Mutational analysis of a minibinder against a Stentor coeruleus lipid-recognition protein

The target was an MD-2-related lipid-recognition domain-containing protein from Stentor coeruleus, or possibly one domain of it.

Target sequence: MKTIILVSILIVFAFAEQNEYGIGQSCDSTTPFVVSNFAVDPFPPTAGVQMNVNMYGTFSKDTYVSDISVRTRLNGGAWSYKYIDVGQTFKYGQVYTFAFPVTAGSTSGLYETQVRLESKEGSPFSCWDFSYHIA

The starting design was a helical minibinder of 88 residues.

Starting sequence: NEDEDALELMRRYLDMLEAILARGEPTEEEVDELEQRFKFRFRVAMRRARESGDGETLRELARYRREFTELFEVAMREAEAVAAAAAQ

This is the structural model for those sequences.
């Protein structure tokens, strides 16, 4: 009886966390692009399906964004990297949505994907992490 | 000047790789990530130089690619050795 109650509480907590900002959570860097919503459609994906990512947020200072870095790993293995050119300056207080595709993996397992806005040197201005399982 | 910015960026990536080696105990992840970033920016720079017919920039980019590749091979060998030693 008490074990069932504990499991129910954990499920509700995990579900609530996912709905607050969309899916995923912040990683190491949260500024100057402060993410307020991270949407992925479809989610969860089936194998090989293109996920349309929409990362919505606000710049907390004038920032030159060189690129979006998307890196994915399967079952804690090596990272696979994809870059999207941005090359744009954003102003303090500017609201913006970064929209881009991510193709879901085809091999069964646990995928972890990290999305970062970066300087030319790779210094992060935002980091968002989400995971999905392919059967 | 976009072409000059691109060559300066290639030089900076080479300097970053040299700094990783000078620091010692490189990780496979940091070396691999720098190579992936170099390859991305190199590809963009090459495309722009070809479209503009800028032969001088193309030669300089080819030189940076050779230099980076040679240093990357050294850095990755060292990173692999560090990882192997840590596993023992």

The site on the target comprised the strand residues Ser66, Asp67, Arg71, Tyr81, Tyr83, Ile84, Asp85, Arg116, Glu118 and Ser119, together with the loop residues Trp79, Lys120, Glu121 and Gly122. The binder's first helix lay against Lys120 and Glu121, while its second crossed the strands. All structures and binding outcomes described here were computed by structure prediction, and none was measured.

At each step, a script introduced mutations into the binder, and the variant was compared with the baseline, meaning the best design up to that point.

1. The variant carrying Tyr13 to Phe and Glu33 to Leu looked, in prediction, like a far worse binder than the baseline. Tyr13, on the first helix, had hydrogen-bonded to the backbone of target Lys120. Glu33, on the second, had rested on target Tyr81 and formed a salt bridge with Arg116. Neither replacement could supply those polar interactions, but the variant could not be placed reliably, and the starting design remained the baseline.

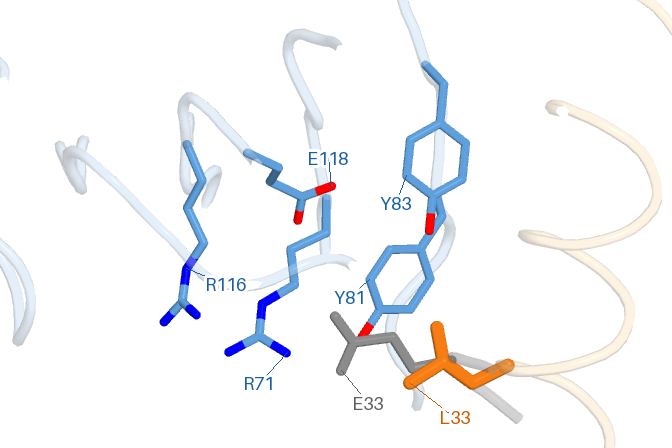
Glu33 to Leu near target Arg71, Tyr81, Tyr83, Arg116 and Glu118, with the old side chain in gray, the new one in orange and target residues in blue. Throughout, dashed lines are the polar contacts of just the one model drawn; some don't hold up in repeat predictions, and the text doesn't count them.

2. With Leu9 to Lys and Phe40 to Trp, predicted binding fell sharply. Leu9, on the first helix, had lain against target Lys120, and Phe40, on the second, against Tyr83 and Asp85. No dependable complex emerged. Repulsion between the new lysine and Lys120 was one possible cause, although the mutations were not separated.

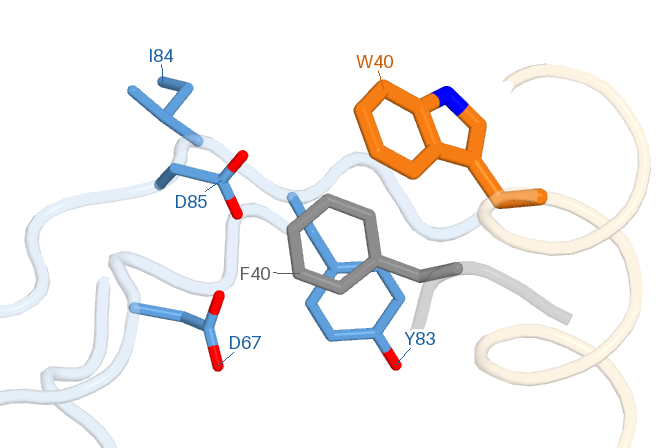
Phe40 to Trp beside target Asp67, Tyr83, Ile84 and Asp85.

3. Arg37 to His with Phe40 to Leu was expected to lower affinity greatly. Arg37, on the second helix, had paired with target Glu118 and touched Glu121 and Gly122. Histidine is shorter and mostly uncharged, and leucine offers target Tyr83 no aromatic ring. Either might have explained why the binding mode became uncertain.

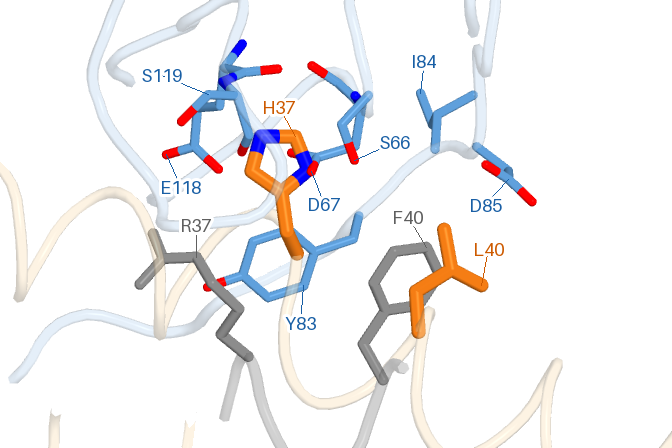
Arg37 to His and Phe40 to Leu, overlaid on the baseline pose, near target Asp67, Tyr83, Asp85 and Glu118.

4. The pairing of Phe40 to Leu with Arg41 to Ala tended to worsen modelled binding severely. Arg41, also on the second helix, had hydrogen-bonded to target Ser66 and formed salt bridges with Asp67 and Asp85. Alanine has no polar side chain to offer there, and the neighbouring ring was removed as well. The variant had no convincing placement.

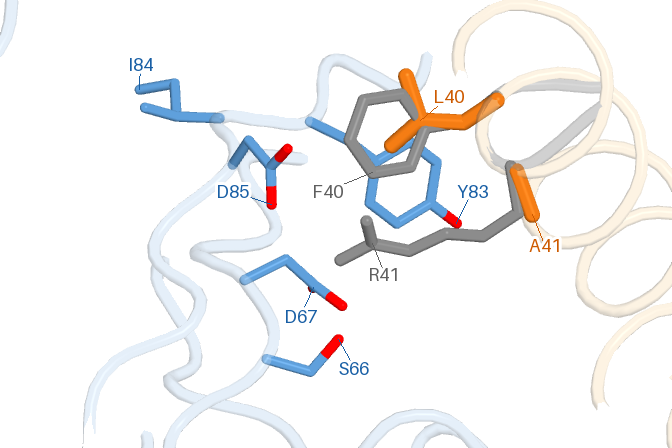
Phe40 to Leu and Arg41 to Ala, overlaid on the baseline pose, near target Ser66, Asp67, Tyr83 and Asp85.

5. The complex bearing Phe40 to Trp and Arg41 to Asn was predicted to be much looser than that of the baseline. Position 40 stayed aromatic and position 41 polar, yet the binder's orientation was unresolved. Asparagine may have been too short to reach target Ser66 and its neighbours, though its effect was not isolated.

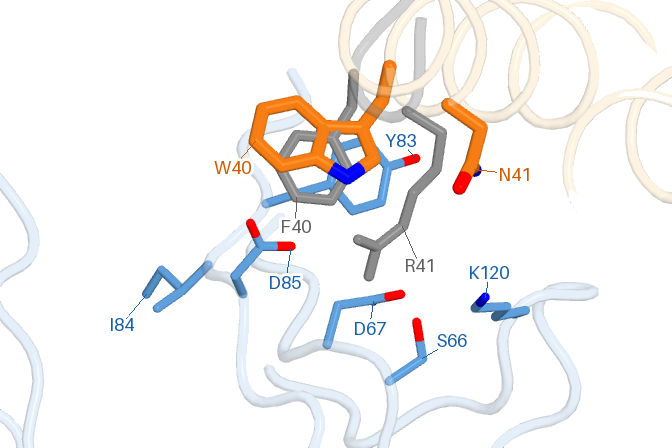
Phe40 to Trp and Arg41 to Asn near target Ser66, Asp67, Tyr83, Asp85 and Lys120.

6. In the variant with Arg12 to Tyr and Val44 to Tyr, the computed bond with the target was far weaker. On the first helix, Tyr12 still leaned on target Glu121 but lacked the arginine's salt bridge, and binder Arg37 lost contact with the same glutamate. Tyr44, on the second helix, only grazed target Asp85, as valine had. The lost charge pair was a plausible cause.

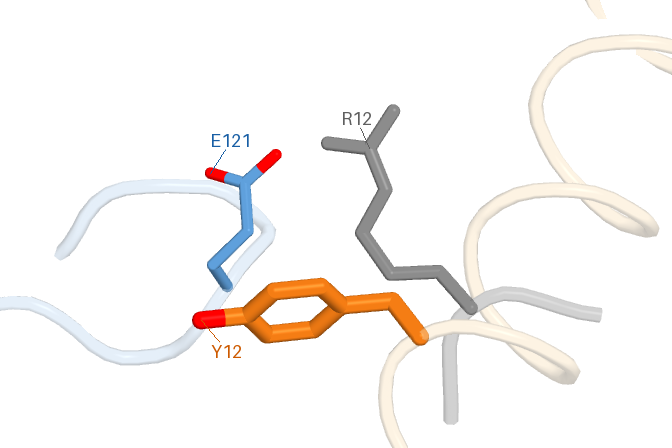
Arg12 to Tyr beside target Glu121.

7. The variant combining Arg12 to Val and Arg41 to Leu looked like a much poorer binder in the model. Hydrophobic side chains replaced the partner of target Glu121 and that of Ser66, Asp67 and Asp85. No trustworthy arrangement was found, perhaps because neither could satisfy these polar groups.

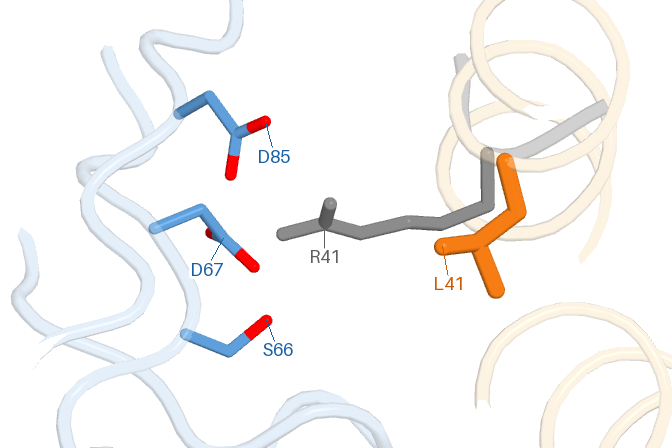
Arg41 to Leu, overlaid on the baseline pose, near target Ser66, Asp67 and Asp85.

8. With Phe40 to Val and Arg41 to His, computed binding dropped steeply. Valine offered much less surface to target Tyr83, and histidine had less reach toward Ser66 and the aspartates. The position of the binder was too uncertain to distinguish these explanations.

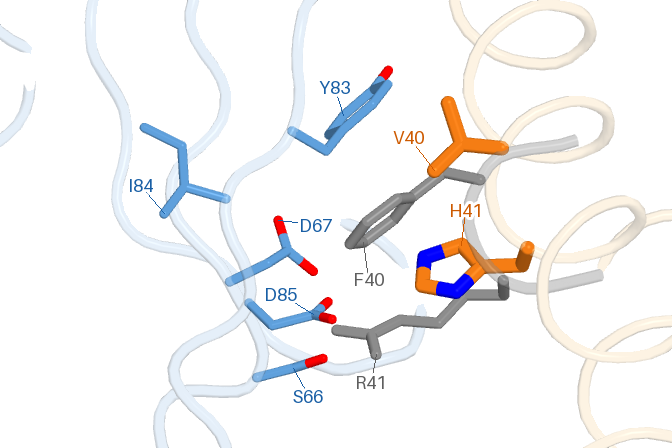
Phe40 to Val and Arg41 to His near target Ser66, Asp67, Tyr83 and Asp85.

9. Asp5 to Gly, Asp32 to Ser and Arg37 to Gln were together expected to reduce affinity greatly. Asp5, on the first helix, had only brushed target Lys120, and Asp32, on the second, was similarly marginal at Trp79 and Tyr81. No reliable complex resulted. Removal of the positive charge facing target Glu118 seemed the likeliest cause, although glycine can also destabilize a helix.

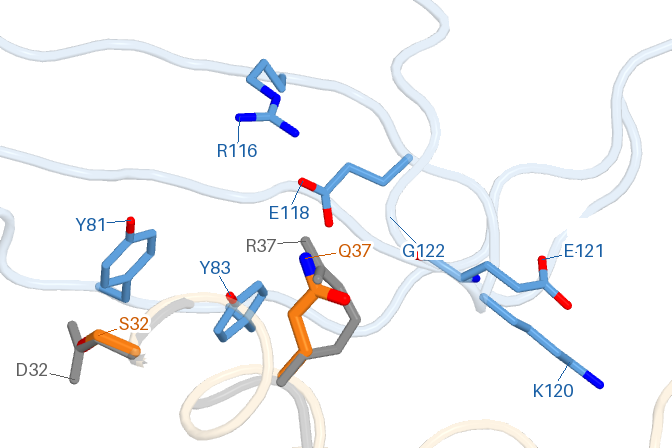
Arg37 to Gln and Asp32 to Ser, overlaid on the baseline pose, near target Tyr81, Arg116, Glu118 and Glu121.

10. The combination of Glu33 to Pro and Arg37 to Asp tended to impair predicted binding severely. The original residues had paired with target Arg116 and Glu118, respectively, and the variant settled into no clear position. Proline may have distorted the second helix, while aspartate would have brought negative charge toward Glu118.

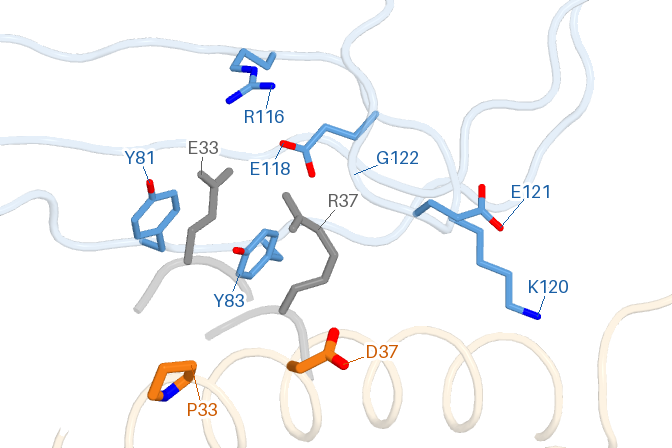
Arg37 to Asp and Glu33 to Pro near target Tyr81, Arg116, Glu118 and Glu121.

11. The complex with Glu29 to Gln, Asp32 to Glu and Arg41 to Lys, all on the second helix, was modelled as far looser. Gln29 exchanged a salt bridge with target Arg71 and packing on Trp79 for a hydrogen bond to Tyr81, while Glu32 made no lasting contact. Lys41 retained target Ser66 and Asp67 but not Asp85. Binder Glu33 also lost its bridge to Arg116, and Arg37 its contact with Glu121. These conservative mutations thus appeared to erode charge pairing across the site.

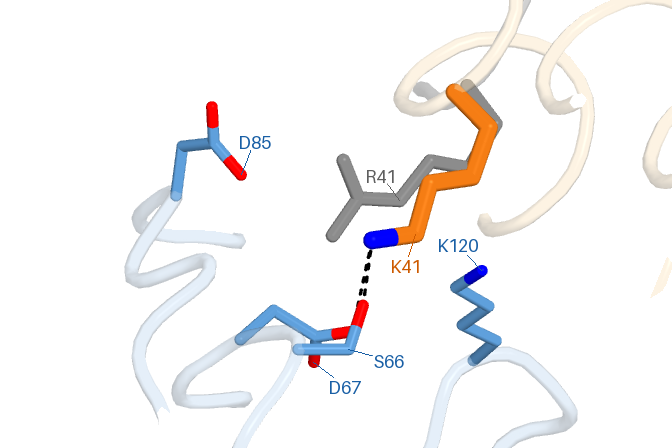
Arg41 to Lys near target Ser66, Asp67, Asp85 and Lys120.

12. With Arg12 to Ile and Arg37 to Glu, the predicted bond was much weaker than in the baseline, which was still the starting design. Both positive charges facing target Glu118 and Glu121 were removed, and one was reversed. Repulsion may explain why no credible binding mode was obtained.

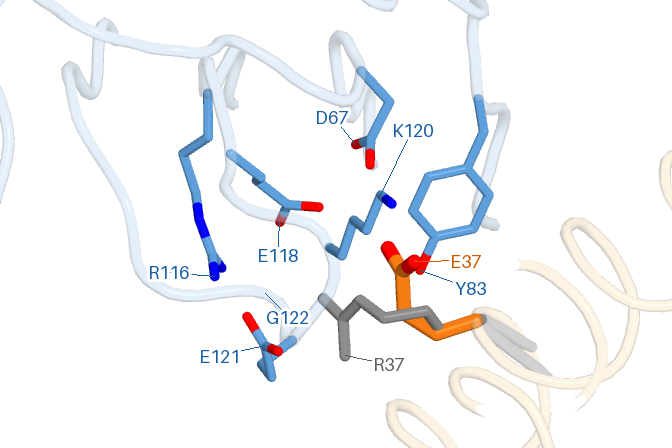
Arg37 to Glu, overlaid on the baseline pose, near target Asp67, Arg116, Glu118 and Glu121.

13. The variant carrying Tyr13 to Phe and Arg37 to Lys looked like a better binder in prediction. Lys37 kept the arginine's contacts with target Glu118, Glu121 and Gly122 without lying close to the like-charged Arg116. It added a salt bridge to Asp67, a hydrogen bond to the Ser119 backbone and packing against Tyr83 and Lys120, suggesting that its compact amine fitted better. Phe13 gave up its backbone hydrogen bond and, along with binder Leu9, came to rest on target Glu121. Binder Arg41 lost its bond to the Ser66 backbone. Both mutations entered the baseline.

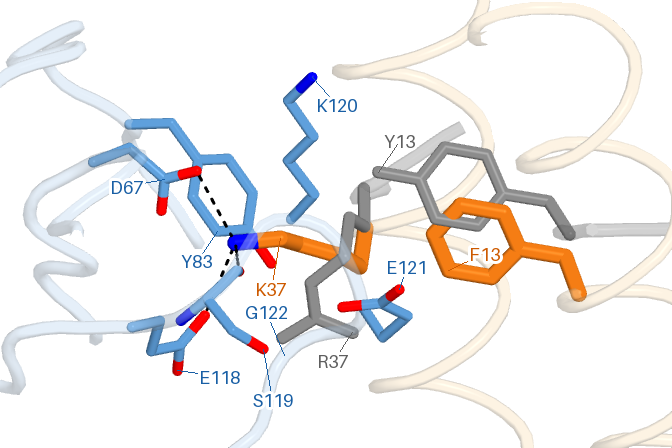
Arg37 to Lys and Tyr13 to Phe near target Asp67, Tyr83, Glu118, Ser119 and Glu121.

14. With Gln36 to His and Arg41 to Gln, predicted binding rose. On the second helix, His36 contacted target Tyr83 as well as Tyr81, where glutamine had reached only the latter. Gln41 relinquished the salt bridges to Asp67 and Asp85, kept the hydrogen bond to Ser66, and lay against Lys120 while bonding to its backbone. Binder Lys37 gained a backbone hydrogen bond with target Tyr83. A charge at position 41 was evidently dispensable in this setting, and both mutations were carried forward.

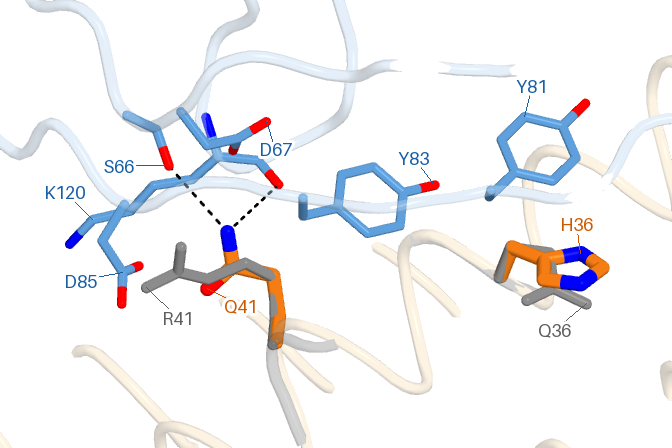
Arg41 to Gln and Gln36 to His near target Ser66, Tyr81, Tyr83 and Lys120.

15. Glu33 to Met with Phe40 to Trp was expected to leave affinity about the same. Met33 stayed on target Tyr81 and lost the salt bridges that glutamate now made to Arg71 and Arg116, perhaps offset by relief of repulsion from Glu118. Trp40 covered target Tyr83 and Asp85 instead of Tyr83 and Asp67. Binder Glu29 lost contact with Trp79, and His36 with Tyr83. The baseline was retained, but the result suggested that tryptophan alone might not explain steps 2 and 5.

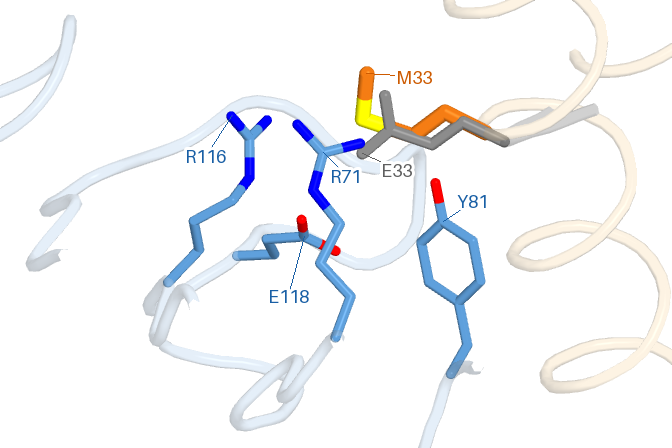
Glu33 to Met near target Arg71, Tyr81, Arg116 and Glu118.

16. The pairing of Lys37 to Arg with Met46 to Gln tended to worsen modelled binding. Position 46, on the second helix, had no persistent target contact in either form. Arg37 kept only target Glu118 and Gly122, and binder Phe13 and Met16 lost their packing on Glu121, although Glu29 gained a hydrogen bond to Trp79. This supported a preference for lysine over the bulkier arginine, and the baseline stood.

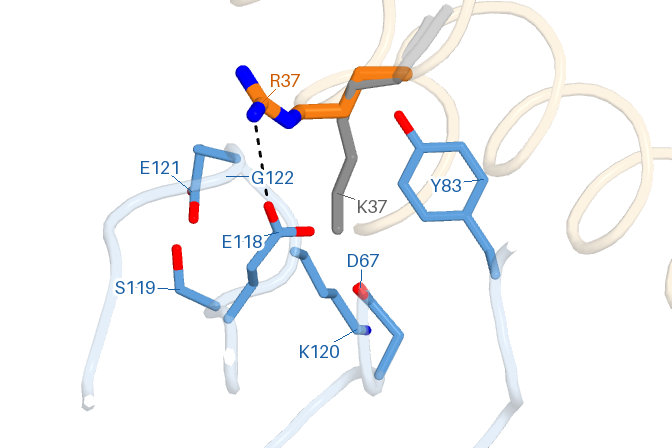
Lys37 to Arg near target Asp67, Tyr83, Glu118, Ser119 and Gly122.

17. The complex bearing Lys37 to Arg, Gln41 to Leu and Arg47 to Leu was predicted to be far looser. Arg47, on the second helix, had scarcely reached target Asp85. The variant could not be positioned with any certainty, possibly because the loss of lysine was compounded by leucine's inability to reproduce the hydrogen bonds to target Ser66 and Lys120. None of these mutations was kept.

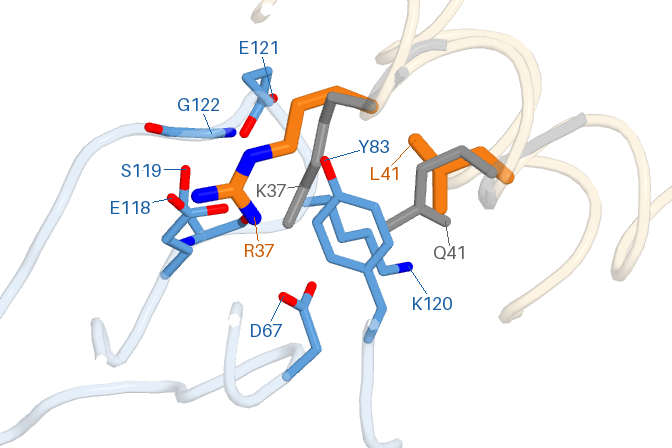
Lys37 to Arg and Gln41 to Leu, overlaid on the baseline pose, near target Asp67, Glu118, Ser119 and Lys120.

18. In the variant with Phe40 to Tyr, Val44 to Lys and Arg65 to His, the computed bond with the target was stronger. Tyr40 preserved the packing on target Asp67 and Tyr83 and added a hydrogen bond to Asp85. Lys44 lay against that aspartate and formed a salt bridge with it. Position 65, on the third helix, remained out of steady contact. Binder Lys37 and Gln41 lost their packing on target Lys120, but the new partners for Asp85 apparently outweighed this. All three mutations joined the baseline.

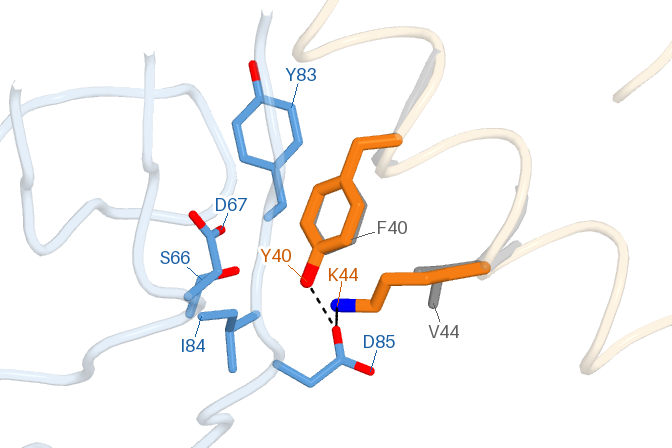
Phe40 to Tyr and Val44 to Lys near target Asp67, Tyr83 and Asp85.

19. The variant with Met16 to Arg and Glu33 to Ile looked like a worse binder in the model. On the first helix, Met16 had rested on target Glu121, whereas Arg16 only skimmed Glu121 and Ser123 despite its complementary charge. Ile33 touched target Arg71 and Tyr81 but formed no salt bridges. Binder Asp32 gained packing and a hydrogen bond with Tyr81, while Glu29 lost Trp79 and Gln41 its bond to Ser66. Since methionine had been tolerated at position 33, the lost charge was probably not the whole explanation. The baseline was unchanged.

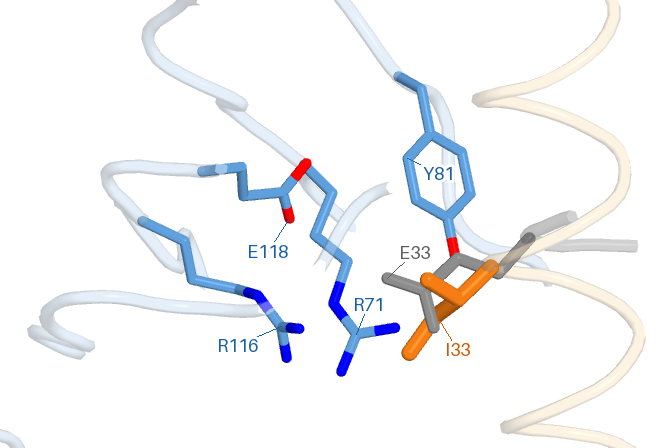
Glu33 to Ile near target Arg71, Tyr81, Arg116 and Glu118.

The best design overall was that of step 18, which carried Tyr13 to Phe, Gln36 to His, Arg37 to Lys, Phe40 to Tyr, Arg41 to Gln, Val44 to Lys and Arg65 to His. It was predicted to bind far better than the starting design, and its interface was modelled with confidence.

Final sequence: NEDEDALELMRRFLDMLEAILARGEPTEEEVDELEHKFKYQFRKAMRRARESGDGETLRELARYHREFTELFEVAMREAEAVAAAAAQ

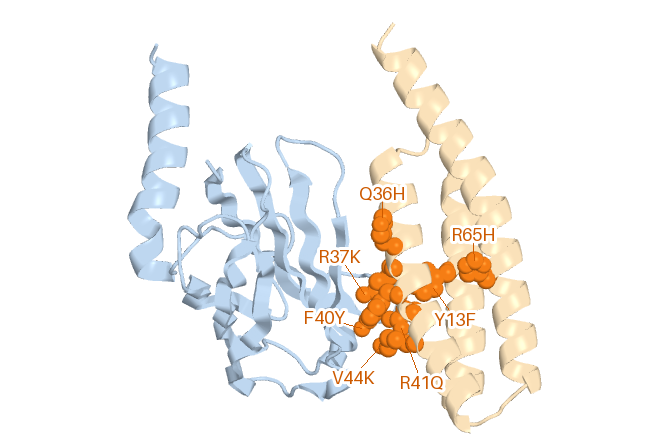
The final complex, with the target in pale blue, the binder in pale orange and side chains that differ from the start as orange spheres.

Because mutations were always made in combination, the preferences at single positions remain inferences. The predictions favored an interface centred on the binder's second helix, with lysine at position 37 engaging target Asp67, Glu118 and the Ser119 backbone. They favored rings at positions 36 and 40 against target Tyr81 and Tyr83, glutamine at 41 for Ser66 and the Lys120 backbone, and Tyr40 with Lys44 as polar partners for Asp85. Glutamates at 29 and 33 complemented target Arg71 and Arg116, although methionine at 33 was tolerated alongside Trp40. On the first helix, hydrophobic Leu9, Phe13 and Met16 lay against target Glu121 while Arg12 paired with its charge.

The predictions argued against neutral or acidic residues at binder position 37, aliphatic residues at 40 or 41, replacement of Arg12 and proline within the second helix. Opposite charge alone appeared insufficient, as Arg16 and Arg37 suggested: the favored side chains also had the length and shape to reach their partners while preserving the packing around them.